Side-chain replacements in a nanobody against a deaminase

The target is a deaminase from Actinomycetota.

Target sequence: MPFIRAWRYDVSQPVAHYSASYRAGDLLFVSGQLGLADGSLVEGVELQTAQALTNAQGVLMDHGLTLADVVKCTVFMTDIENFSTINSVYADAFGEHRPSRSAIAVKALPLGGLVEIEAIAHISSP

Starting nanobody, numbered sequentially along the chain: QVQLQESGGGLVQAGGSLRLSCAASGSISNILYTGWYRQAPGKEREFVAAIFRSGRTKYADSVKGRFTISRDNAKNTVYLQMNSLKPEDTAVYYCAVLKLTRDLDPYWGQGTQVTVSS

In silico complex, binder last:
Amino acid sequence: MPFIRAWRYDVSQPVAHYSASYRAGDLLFVSGQLGLADGSLVEGVELQTAQALTNAQGVLMDHGLTLADVVKCTVFMTDIENFSTINSVYADAFGEHRPSRSAIAVKALPLGGLVEIEAIAHISSP
Amino acid sequence: QVQLQESGGGLVQAGGSLRLSCAASGSISNILYTGWYRQAPGKEREFVAAIFRSGRTKYADSVKGRFTISRDNAKNTVYLQMNSLKPEDTAVYYCAVLKLTRDLDPYWGQGTQVTVSS
């Protein structure tokens, strides 16, 4: 039985370039993550939220950080009626940690995503 | 890592019921959700149901009202109660966990065969 692997969104575009993360002083900026696993969006907003947060965690861990180090999240969604559902999964992933947050409905997200999450984390050691 | 042991599959007549179990052991901290997926011969693996750490559940449209996912925290076991089974439910059913860890690949069980005869 082959494994189905989760992928982090870290693609460079042909006409635009960006990094999965970028360090500026004591802050790490994490690019917005979609609910991608194995190159495809997982089904539905609940699983996409879980997967986006897992993908963000992976980027953070490349820098020795976790979601516990996040100080700001921005949550993009394509339908504001999904807010309570997204919030439930988000709260489950962060547990007792409560970073500052913006949540906003947008017209569309890349690849037809239902949710996208970007983060800023604090680097507590050099 | 996480070890997943599925059980409860078998042969059942249409309209019948089965309960699948997925027992988790080993490194079971930081599990965000546990899910059931299934794969019929010649088809891609598809989502069936998931239960999140909070206890919230999610179902594929094709199984809503017939299948119920639940969790026994004392046994670290997730169950899939499958009622009103149809021949199109025939598949290998896989348990999977997604963890908030450095290793982003889902951890999969070996699968258990469910065969629903008409």

All structures and binding effects described here are predicted by computation, not measured.

The first trial changes the binder's Thr101 to Asp, at a CDR3 position that only grazes the target's Gln57 and Met61. Predicted affinity rises. Asp101 is just as peripheral, but the binder's Phe52 now meets target Leu47 and its Leu100 meets target Gln57, while its Arg56 leaves target Ser88. The gain may come from this small resettling. The variant becomes the parent sequence, the best design so far and the basis for the next trial.

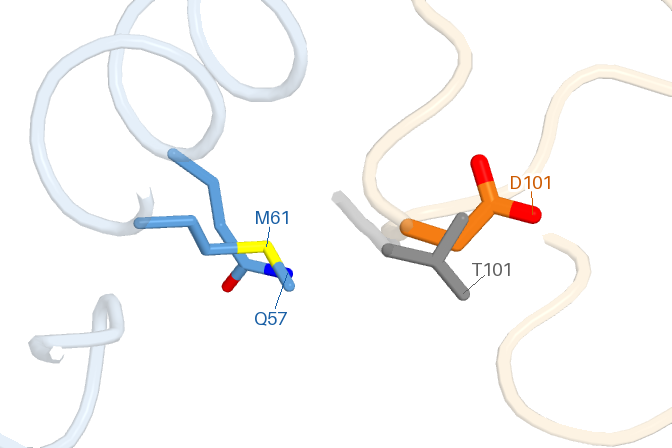
Thr101 to Asp near target Gln57 and Met61, with the old side chain gray, the new one orange and target residues blue. Throughout, dashed lines are the polar contacts of just the one model drawn; only those that persist from model to model count as bonds in the text.

The second trial changes Phe52 to Leu in CDR2, where the ring lies against the target's Glu46, Leu47 and Val89. Predicted affinity falls sharply, and the complex cannot be modelled with confidence. Leucine is also hydrophobic, but probably cannot cover this patch as a broad, flat ring does.

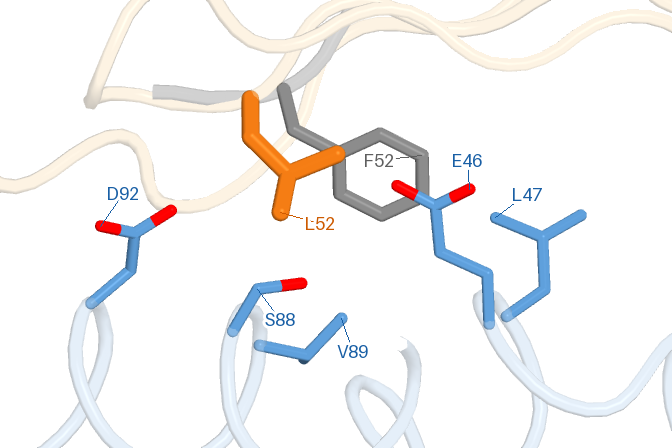
Phe52 to Leu, with target Glu46, Leu47, Ser88, Val89 and Asp92.

Next comes Ser54 to Ala, also in CDR2. The serine hydrogen-bonds to the target's Asp92 through both its backbone and its side chain. The replacement is predicted to be deleterious. Alanine makes neither bond and hardly reaches Asp92, suggesting that the hydroxyl helps hold the loop against the carboxylate.

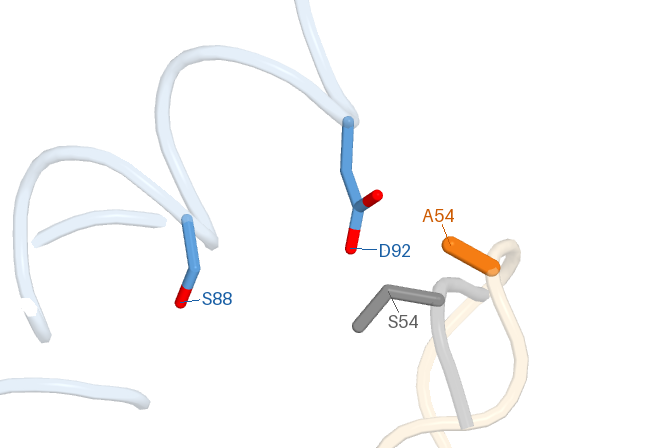
Ser54 to Ala, with target Ser88 and Asp92.

The fourth trial changes the binder's Ala50 to Gly, at a CDR2 position in faint contact with target Leu47. Predicted affinity decreases greatly, and no reliable binding arrangement emerges. So small a contact hardly explains this. The methyl group may support neighboring binder side chains, or glycine may loosen the strand.

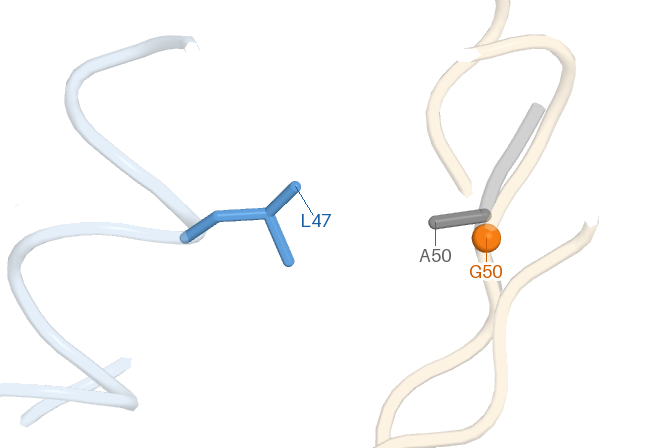
Binder Ala50 to Gly, with target Leu47.

The fifth trial is Lys58 to Val. This CDR2 lysine rests against the target's Glu46 and forms a salt bridge with it. The variant is superior by the score. Valine keeps the contact without the charge, while binder Phe52 gains contact with target Ala50 and binder Leu100 loses contact with target Leu67. An exposed salt bridge often contributes little, and a compact, strand-favoring valine may suit the site better. Val58 joins the parent sequence.

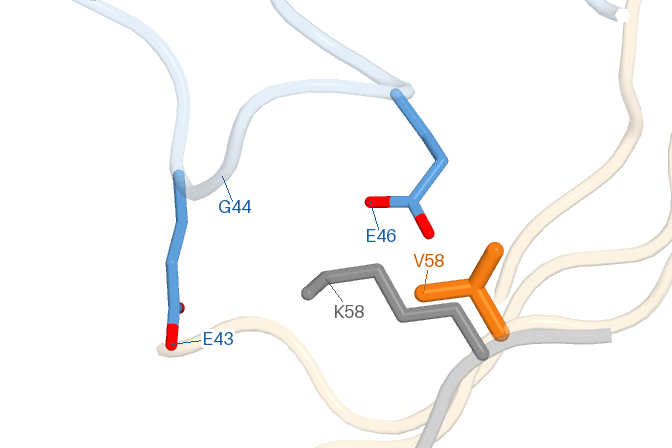
Lys58 to Val, with target Glu43, Gly44 and Glu46.

The sixth trial changes the binder's Ser54 to Thr, again at the hydrogen bond to target Asp92. Predicted affinity falls. Threonine touches Asp92 but makes no hydrogen bond, and binder Phe52 loses target Ala50 as Leu100 regains target Leu67. The added methyl may misdirect the hydroxyl. Both this and the alanine result point to the value of the bond that serine makes.

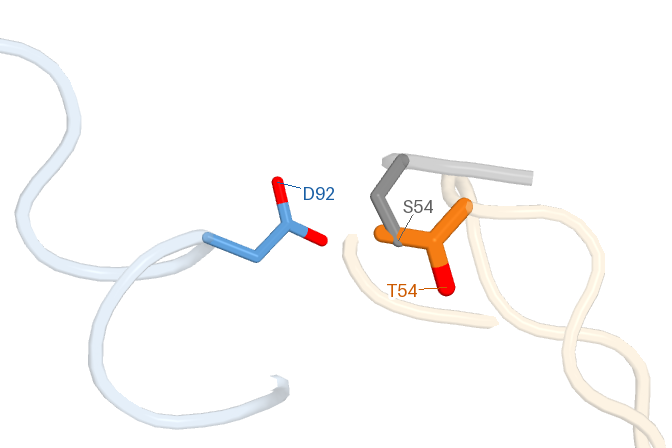
Ser54 to Thr, with target Asp92.

In the seventh trial, Leu100 to Asn alters a CDR3 residue that sits against the target's Thr54 and Ala93 and hydrogen-bonds through its backbone to target Gln57. The replacement is predicted to be strongly deleterious, leaving the nanobody's placement uncertain. Asparagine is similar in size, so the likely problem is a polar amide giving up water to lie against methyl groups.

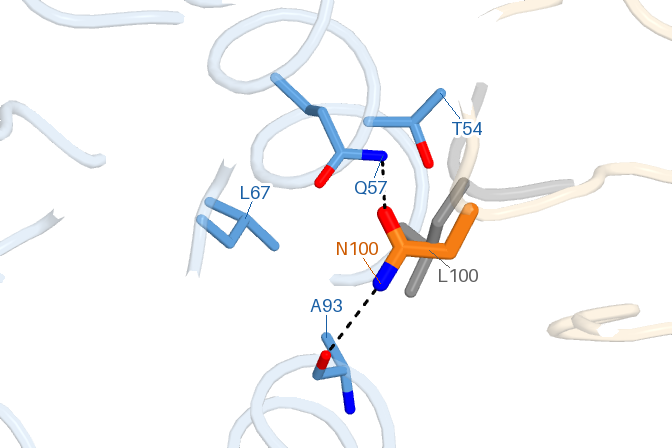
Leu100 to Asn, with target Thr54, Gln57, Leu67 and Ala93.

The eighth trial changes Leu104 to Gly in CDR3. The leucine side chain contacts target Asn55, and its backbone hydrogen-bonds to target Gln51. Predicted affinity increases greatly. Glycine keeps the backbone bond and gives up the Asn55 contact, so no new interaction at this position explains the gain. Perhaps leucine crowds a polar surface, or glycine lets the loop adopt a more comfortable shape. Gly104 is carried into the parent sequence.

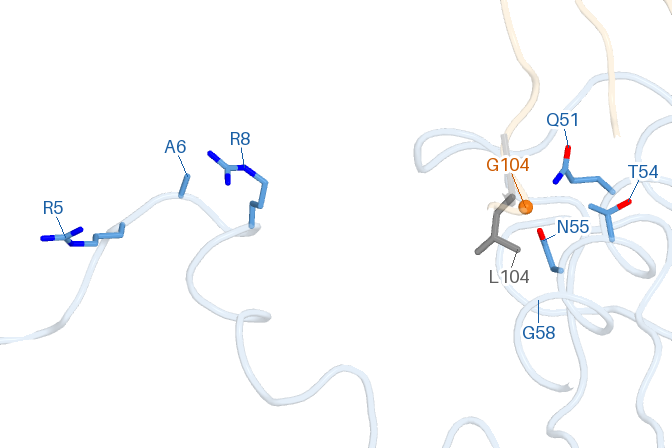
Leu104 to Gly, with target Arg5, Ala6, Arg8, Gln51, Thr54, Asn55 and Gly58.

Arg56 to Thr follows. In the current parent sequence, this CDR2 arginine forms a salt bridge with the target's Glu46. The variant is inferior by the score. Threonine, short and uncharged, merely brushes target Ser88. With Lys58 already gone, Glu46 loses its remaining positive partner, which may be why this salt bridge is harder to spare.

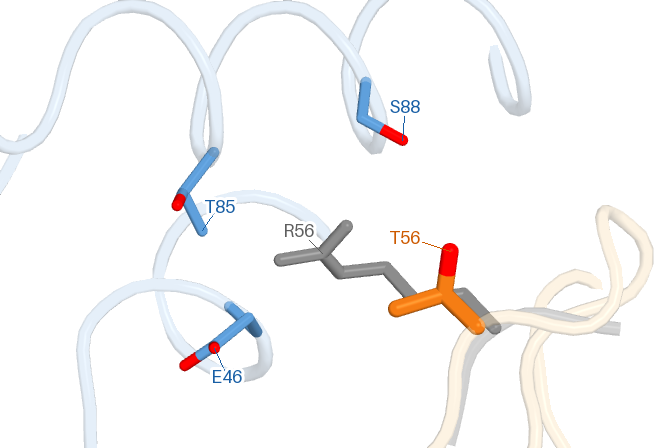
Arg56 to Thr, with target Glu46, Thr85 and Ser88.

The tenth trial changes Leu98 to Thr, at a CDR3 position spanning Ala50, Gln51 and Thr54 on a target helix. Predicted affinity decreases. Threonine retains only the Thr54 contact, probably because it is too short to cover the same stretch.

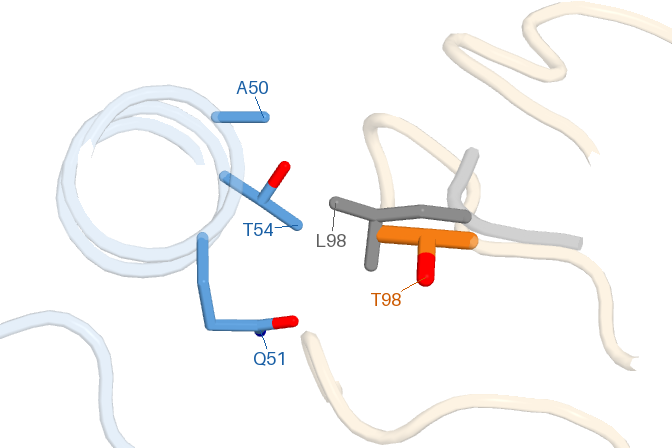
Leu98 to Thr, with target Ala50, Gln51 and Thr54.

The eleventh trial changes the binder's Ala50 to Met, where alanine lightly touches target Leu47. Predicted affinity falls steeply. Methionine makes fuller contact with Leu47, and binder Leu100 picks up target Leu67, so the contacts do not explain the loss. Taken with glycine, the result suggests a space suited to a methyl group, where a long side chain strains its neighbors.

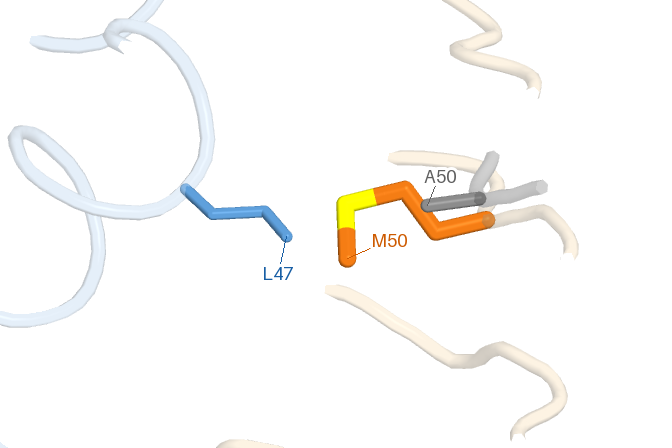
Binder Ala50 to Met, with target Leu47.

The twelfth trial is Leu98 to Pro, again replacing the binder side chain that covers target Ala50, Gln51 and Thr54. The replacement is predicted to be deleterious. Proline keeps only Thr54, and the nanobody shifts. Binder Tyr33 gains a hydrogen bond to target Gln51, and Leu100 moves from target Thr54 toward Gln57 and Met61. Binder Leu32 loses its contact with target Asp92, and Ser54 loses its hydrogen bond there. Like threonine, proline seems to lack the necessary reach, and its rigid backbone may add to the disturbance.

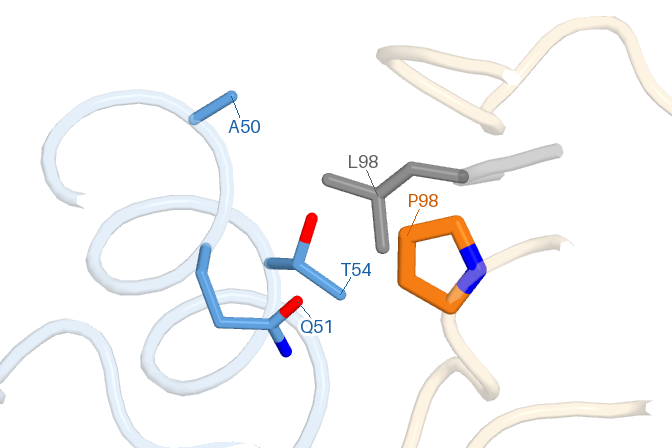
Leu98 to Pro, with target Ala50, Gln51 and Thr54.

The thirteenth trial changes Arg53 to Val in CDR2, where arginine hydrogen-bonds to the backbone of target Asp92. The replacement is predicted to be neutral. Valine rests against Asp92 instead, and this contact may offset the lost bond. The parent sequence keeps arginine.

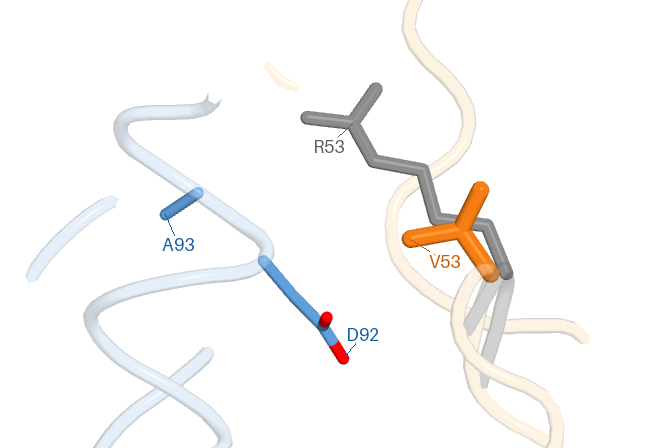
Arg53 to Val, with target Asp92 and Ala93.

Tyr33 to Phe removes the hydroxyl from a CDR1 ring lying against the target's Leu47 and Ala50. Predicted affinity decreases sharply. The ring keeps both contacts, although binder Asp105 loses a hydrogen bond to the backbone of target Asp38. The ring's contacts leave so large an effect unexplained, but the hydroxyl may help organize the binder's own loops.

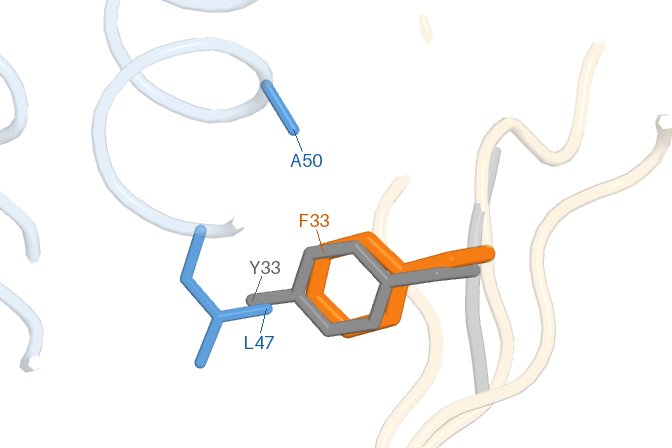
Tyr33 to Phe, with target Leu47 and Ala50.

The fifteenth trial changes Leu32 to Phe in CDR1, where leucine contacts the target's Ala50, Asp92 and Ala93. The variant is inferior by the score. Phenylalanine keeps these contacts and adds target Val89, but the bond from binder Asp105 to target Asp38 is again lost. The larger ring may wedge the surfaces slightly apart.

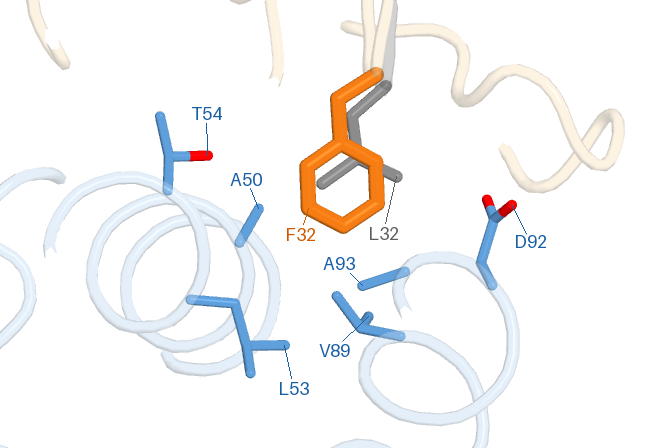
Leu32 to Phe, with target Ala50, Leu53, Thr54, Val89, Asp92 and Ala93.

The best design overall combines Thr101 to Asp, Lys58 to Val and Leu104 to Gly. Its interface is modelled with confidence, and its predicted affinity is far higher than that of the starting nanobody.

Final sequence: QVQLQESGGGLVQAGGSLRLSCAASGSISNILYTGWYRQAPGKEREFVAAIFRSGRTVYADSVKGRFTISRDNAKNTVYLQMNSLKPEDTAVYYCAVLKLDRDGDPYWGQGTQVTVSS

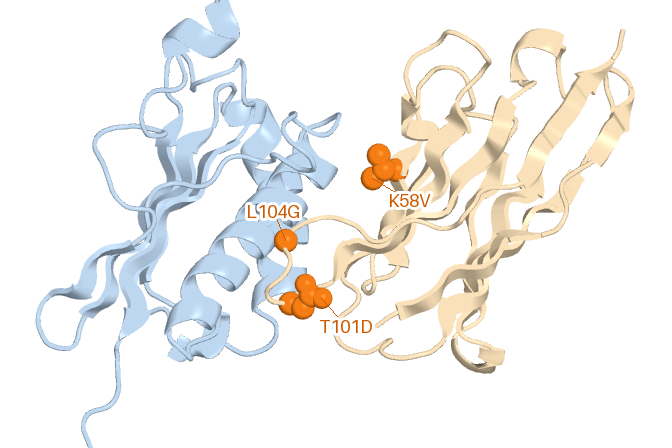
The final complex, with the target pale blue, the binder pale orange and side chains that differ from the start as orange spheres.

The predictions favor a binder that covers the target's helical surface around Leu47, Ala50, Thr54, Val89 and Ala93 with closely fitted hydrophobic side chains. On the binder, that means an aromatic ring at 52, tyrosine with its hydroxyl at 33, leucines at 32, 98 and 100, and a small alanine at 50. Around this core, they favor Ser54 hydrogen-bonding to target Asp92, Arg56 pairing with target Glu46 and a compact valine at 58. In CDR3 they prefer aspartate at 101 and glycine at 104, whose backbone bonds to target Gln51. Position 53 accepts either arginine or valine.

The changes to avoid are shorter or more polar side chains at binder positions 52, 98 and 100, extra bulk at 32 and 50, glycine at 50, and loss of the polar interactions at 54 and 56. In these predictions, a side chain's fit matters more than how much of the target it touches.